User: What surface does my 67-residue minibinder cover on its target, a DUF2913 family protein from Enterobacter bugandensis?

Target: MRPRSTCACPPGWHSPTPWAENLFLTRWLAIAQKQKRFPRCVAPDIALLLERGRSLGPAAGLRQKFDYLWRSCSGDIAAQSDLFRMTYATEVLKNDVWGSRVVSAKAWATGEVPDFVQENGFWVEKEALNTAFTVEGTLQSPVPFRVKGDIASFIRMMANYGVQASVTDSTSQYHTVMLKPGTGDR

Starting binder: MKKKIIKILKKRVIFYIELGFPLKENTLSKKDIEKAKMKKKKIKKLIKSGNEKFIRLFSFLIYRLFL

In silico complex, binder last:
Amino acid sequence: MRPRSTCACPPGWHSPTPWAENLFLTRWLAIAQKQKRFPRCVAPDIALLLERGRSLGPAAGLRQKFDYLWRSCSGDIAAQSDLFRMTYATEVLKNDVWGSRVVSAKAWATGEVPDFVQENGFWVEKEALNTAFTVEGTLQSPVPFRVKGDIASFIRMMANYGVQASVTDSTSQYHTVMLKPGTGDR
Amino acid sequence: MKKKIIKILKKRVIFYIELGFPLKENTLSKKDIEKAKMKKKKIKKLIKSGNEKFIRLFSFLIYRLFL
């Protein structure tokens, strides 16, 4: 039996406040957890969401994050966020025999090229990737990628999905390609 | 054994889709709720069909939003 939304949210009392929305979400999750409604593999997700929603309240951003995922499920690729379109482009490259890596700041600082089996590869530093996008997935600051191999195809693939990319630096081992925020209509 | 990982990812994606529906049910008109129900059915069918690219994409987006 699924949790009933009508039990957790007062009907007809106008738009809920951020606190009321967060209470609704945490109550819904707590009921689902107690009833063991979802597979065991989801239990850590439920526990994490509950902990964040209870400790941070609306600052946890649960409503916004779930709205984002809902919108992402149904839109045309061109209408999706910068994060979605960039992620989709990188998945296309990986299916076209490109290596990919998300590396630590320490590894990034060394300048070391990851040990790719593939001739073409790209990598990005984890925190740069995580902080460049808003909660809604809008790219708000440039994010550097390092690229080995066919850089023209990398840039073209990003452009195909509306992601601006340009080479800013090159060494004998790789190119640094900056993925840049758009003009703002997004 | 990558099939086991994909099965887990499918279950996670389905959970987050289910979590988003009660929010929509509480904020949308009756007409828009019916549209959302139809959309939920289409998305769940896509996940069940095993579209691996879709599953990996949404698993990464979920990871990004949590961490």

Expert: It covers a broad, mostly helical surface rich in hydrophobic side chains. The binder's first helix lies across target F24, W28, F38 and D45, its second passes W70 and C73, and its third covers Y68, F84 and Y88. All structures and outcomes here are computed, and none comes from a measurement.

User: Which binds more tightly, the T27I mutant or the starting design?

Expert: The starting design, by a wide predicted margin. Binder T27, in the first helix, only grazes target R63. With isoleucine there, no reliable binding pose emerges, a loss that so slight a contact does not explain.

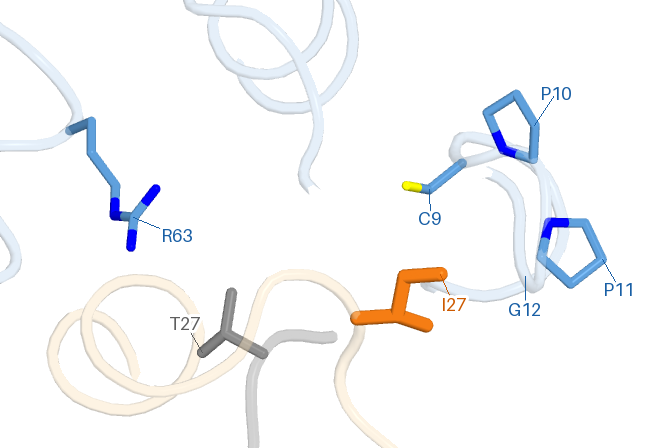
T27I on the earlier pose near target P10, P11 and R63, with the old side chain gray, the new one orange and target residues blue. Here and below, any dashes link polar atoms that lie close in one sampled model; the text counts only contacts that most of the models share.

User: Does I17L tend to improve or spoil binding?

Expert: It is predicted to spoil it badly. Binder I17, in the first helix, brushes target W70 and C73, while leucine rests against C73 and S74. The pose shifts, and binder Y16 loses target L49 and F66. The different branching may unseat the helix, so the starting design stays.

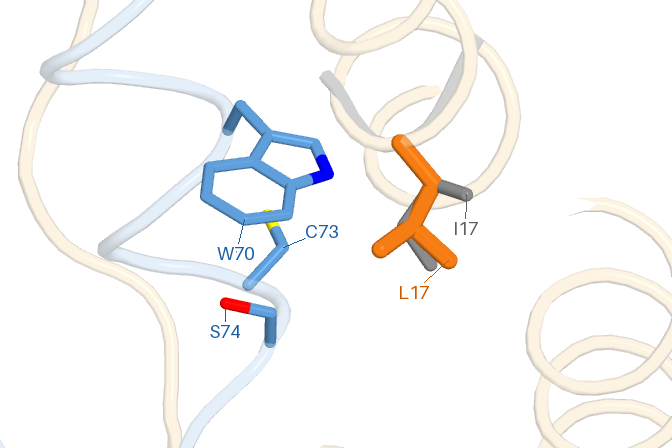
I17L, with the old binder laid onto the new pose, beside target W70, C73 and S74.

User: Tell me plainly whether N26Y+S29P+K53F helps or harms.

Expert: It helps predicted binding and becomes the best design so far. Binder N26 meets target F24, and tyrosine adds P16 and E21. In the third helix, binder F53 keeps lysine's contact with target Y88 and adds E91 and V92. Binder loop position 29 has no stable contact either way. The rings plausibly bury more surface, but no mutation is isolated.

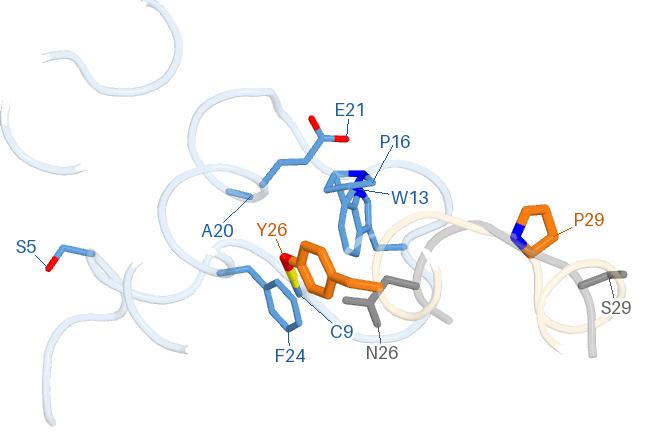
N26Y and S29P with target W13, P16, E21 and F24.

User: Judge the R64I mutant: does binding drop?

Expert: No, predicted binding climbs, and the mutation is kept. In the third helix, binder R64 touches target L83 and hydrogen-bonds to the backbone of N130 and F133. Isoleucine gives up those bonds and sits against target L83 and L129, suggesting that these leucines prefer a hydrophobic partner.

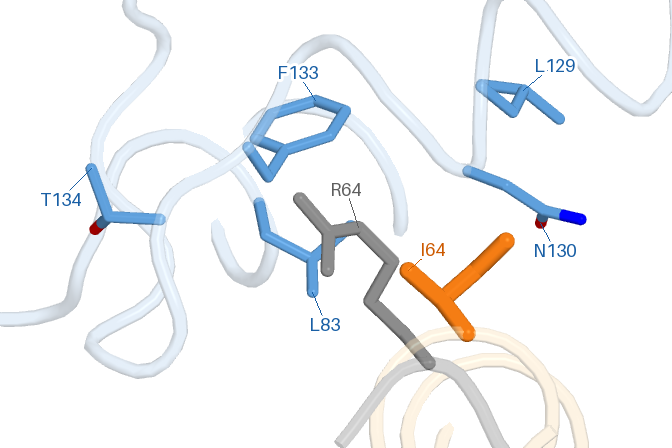
R64I among target L83, L129, N130 and F133.

User: Would T27I, made on this background, outcompete the best design so far?

Expert: No, it is predicted to lose. Threonine skims target W13, and isoleucine only skims W13 and P16. Elsewhere, binder F60 and I64 lose target L129, for no evident local reason. The added hydrophobic bulk seems to find little to hold, and threonine stays.

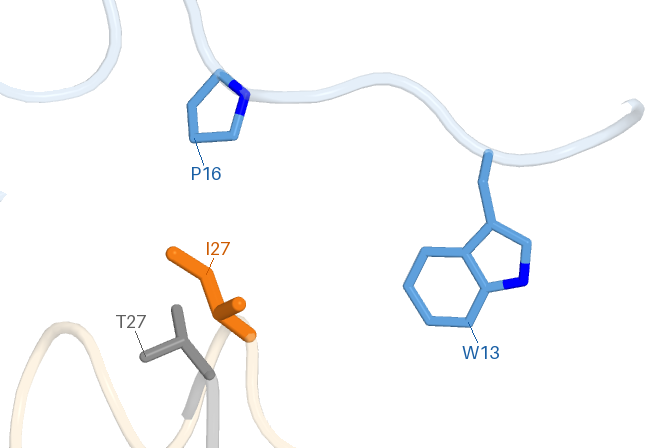
T27I near target W13 and P16.

User: With K39P, would you call the binder stronger or weaker?

Expert: Far weaker, as modelled. Binder K39 hydrogen-bonds to the backbone of target S74 and forms a salt bridge with D76, whereas the mutant cannot be placed with confidence. Proline supplies neither interaction and probably disrupts the second helix, so lysine stays.

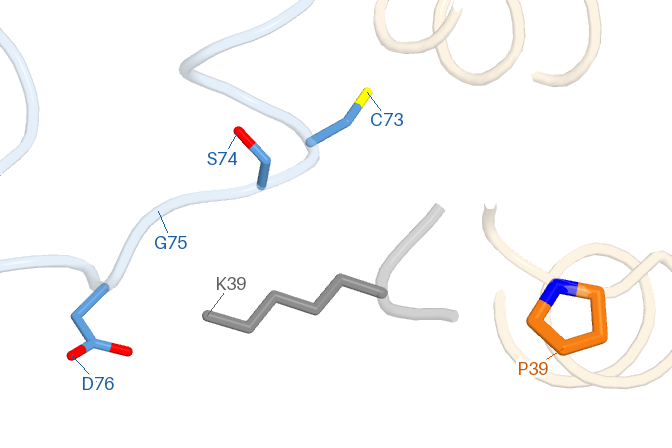
K39P on the earlier pose beside target C73, S74 and D76.

User: Compare R12I+L57V with the best design so far: which binds more tightly?

Expert: The best design so far is predicted to bind much more tightly. Binder R12 touches target V42 and pairs with D45, while binder L57 lies against target F84, T87 and Y88. The mutant has no dependable pose. Removing the charge, shortening the leucine or both could be responsible.

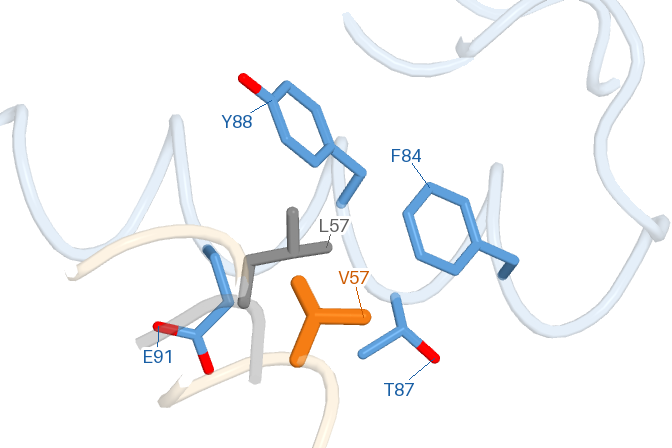
L57V with target F84, T87 and Y88.

User: Is P22A+L67F likely to improve binding or spoil it?

Expert: It is expected to improve it, and both mutations carry forward. Binder A22 contacts target F24 and W28 just as proline does. At the binder's tail, L67 hardly reaches target R52, whereas F67 leans on target L48 and makes a backbone hydrogen bond to K126. A more regular first helix and a better anchored tail may both contribute.

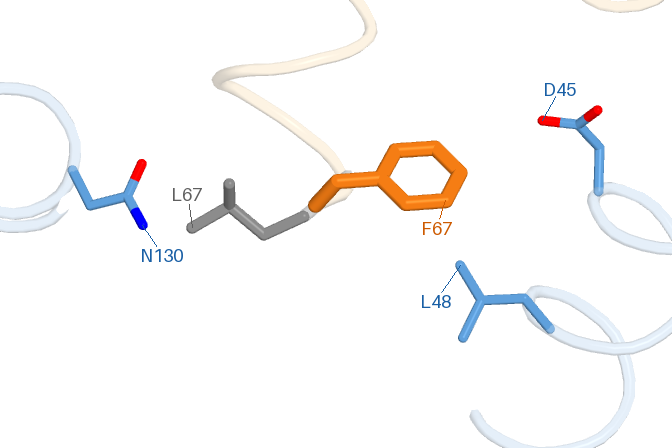
L67F near target D45, L48 and N130.

User: Does K11D+L19A+L57K help or harm?

Expert: It harms predicted binding and is set aside. Binder D11 keeps lysine's contacts with target P39 and C41. Shrinking binder L19 to alanine retains target W28 and F66 but loses L25 and L29. Binder K57 trades target T87 for E91 and brings a charge beside F84 and Y88. Lost packing or a partly buried charge could explain the decline.

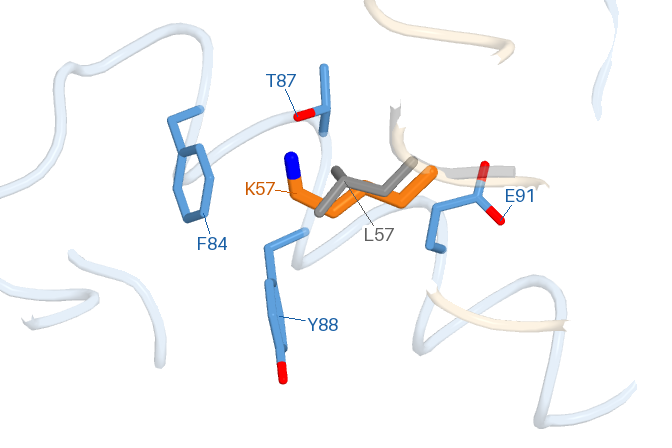
L57K beside target F84, T87, Y88 and E91.

User: Judge L19M+K40R: does binding fall?

Expert: No, it holds steady in the prediction, and neither mutation is adopted. Binder M19 touches the same target residues as leucine: L25, W28, L29 and F66. Binder R40, like lysine, only grazes target W70. Both mutations conserve the chemistry, which fits the result.

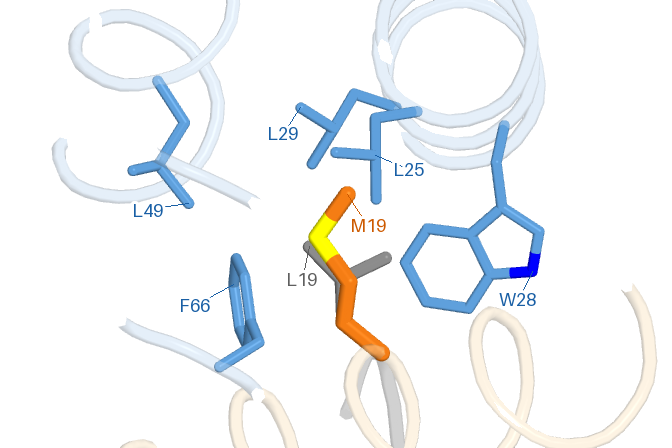
L19M among target L25, W28, L29 and F66.

User: Would L19V+K40Y outcompete the best design so far?

Expert: Yes, it is predicted to, and it takes over that place. Binder Y40 settles against target W70, which lysine scarcely reaches, and nearby binder A36 gains W70 too. Binder V19 keeps target W28 and F66 but loses L25 and L29. Aromatic packing on the tryptophan is a plausible source of the gain, though valine's share is unknown.

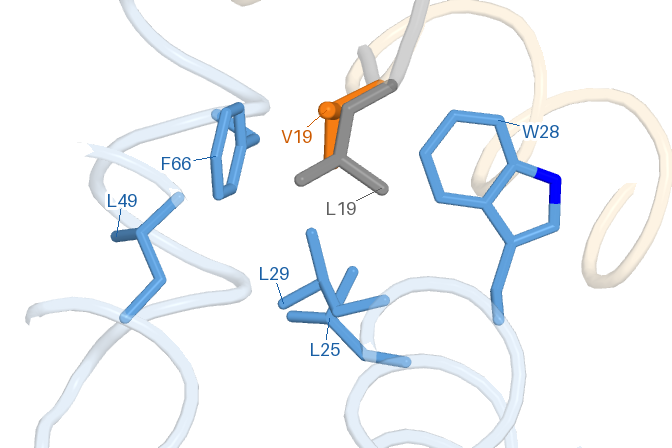
L19V with target L25, W28, L29 and F66.

User: Would F53L+L57K+F58Y make a stronger or weaker binder?

Expert: A weaker one, by prediction, so it is dropped. Along the third helix, binder L53 loses target Y88 and gains N95, while binder Y58 keeps target C73 but loses S72. Binder K57 retains leucine's neighbors, target F84, T87 and Y88. Its charge may suit that patch poorly, but the lost ring at position 53 could also matter.

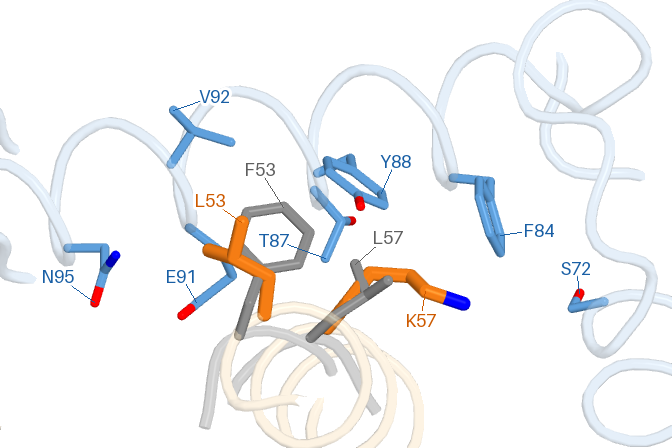
L57K and F53L with target F84, Y88, E91, V92 and N95.

User: Which binds more tightly, P29D+Y63F or the best design so far?

Expert: Neither; they look equivalent as modelled, so the design is unchanged. Binder P29 by now touches target W13, a contact aspartate gives up. Binder F63 meets target K126 as tyrosine does. The loop contact and the hydroxyl both appear dispensable, unless their effects cancel.

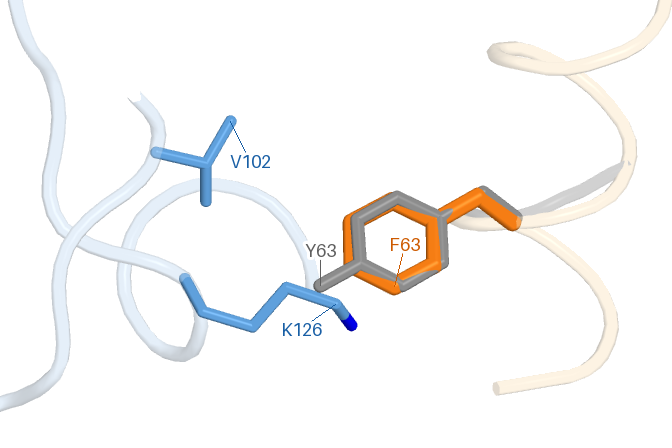
Y63F near target V102 and K126.

User: Does K11I+F58M tend to improve or spoil binding?

Expert: It seems to do neither in the prediction, and is not kept. Binder I11 touches target P39 and C41 as lysine does. Replacing binder F58 with methionine keeps target C73 and exchanges S72 for L69. Both sites may simply accept other nonpolar packing.

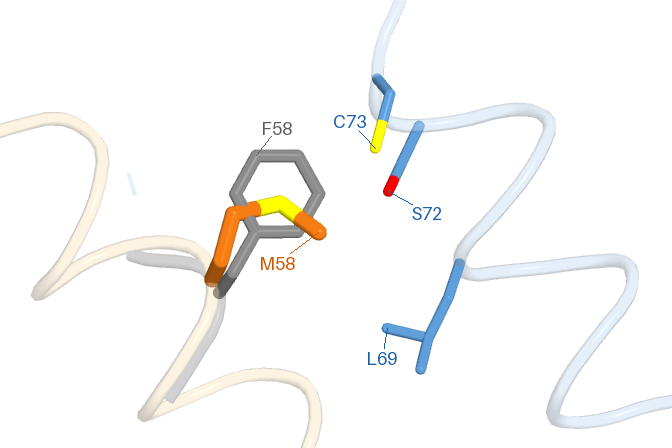
F58M beside target L69, S72 and C73.

User: Tell me plainly whether Y16V+L65Y helps or harms.

Expert: It harms computed binding. Binder V16 still touches target F66 and L69, but loses tyrosine's packing and hydrogen bond with D45. Binder Y65 keeps target Y68, loses L69 and the backbone hydrogen bond to K65, and gains packing with K65 and V135 plus a bond to the V135 backbone. The new contacts apparently fail to repay the losses.

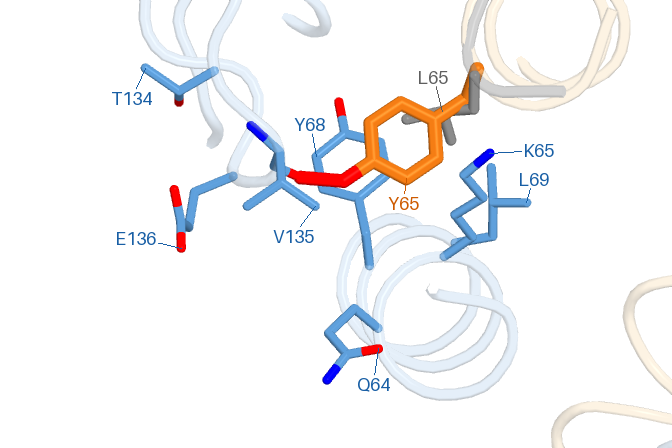
L65Y among target K65, Y68, L69 and V135.

User: Which design is best overall?

Expert: The one carrying L19V+P22A+N26Y+S29P+K40Y+K53F+R64I+L67F. It is predicted to bind far better than the start, with a confidently modelled interface.

Its sequence: MKKKIIKILKKRVIFYIEVGFALKEYTLPKKDIEKAKMKYKKIKKLIKSGNEFFIRLFSFLIYILFF

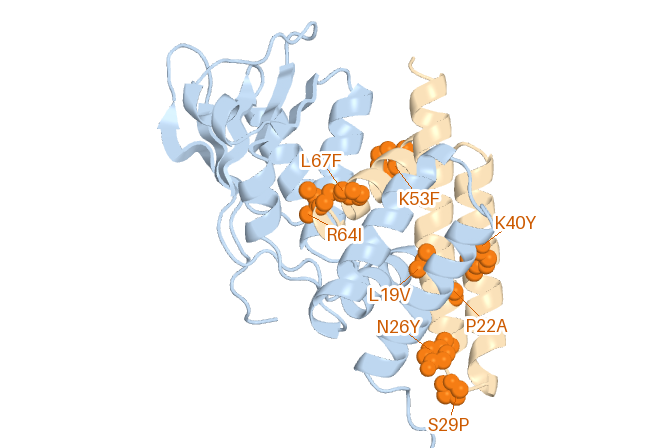
The final complex, with the target pale blue, the binder pale orange and side chains that differ from the start as orange spheres.

User: What does this target want from a binder?

Expert: The predictions favor broad hydrophobic packing with a few polar anchors. In the first helix, binder F15 covers target F38, V42 and L49, while nonpolar V19 and A22 meet target W28. Binder R12 and Y16 offer a charge and a hydrogen bond to target D45, and binder K24 pairs with target D67. In the second helix, binder K39 hydrogen-bonds to target S74.

In the third helix, they favor aliphatic side chains: binder L57 and L61 against target F84, and binder I64 against target L83 and L129, the only gain traced to a single mutation. Aromatic binder residues Y26, Y40, F53 and F67 meet target F24, W70, Y88 and L48 respectively, and also look favorable, though each arrives with other mutations.

On the binder, the predictions argue against proline at 39, leucine at 17 and isoleucine at 27. Less certainly, since those mutations come in combinations, they disfavor valine or lysine at 57 and the removal of either side chain that bonds to target D45.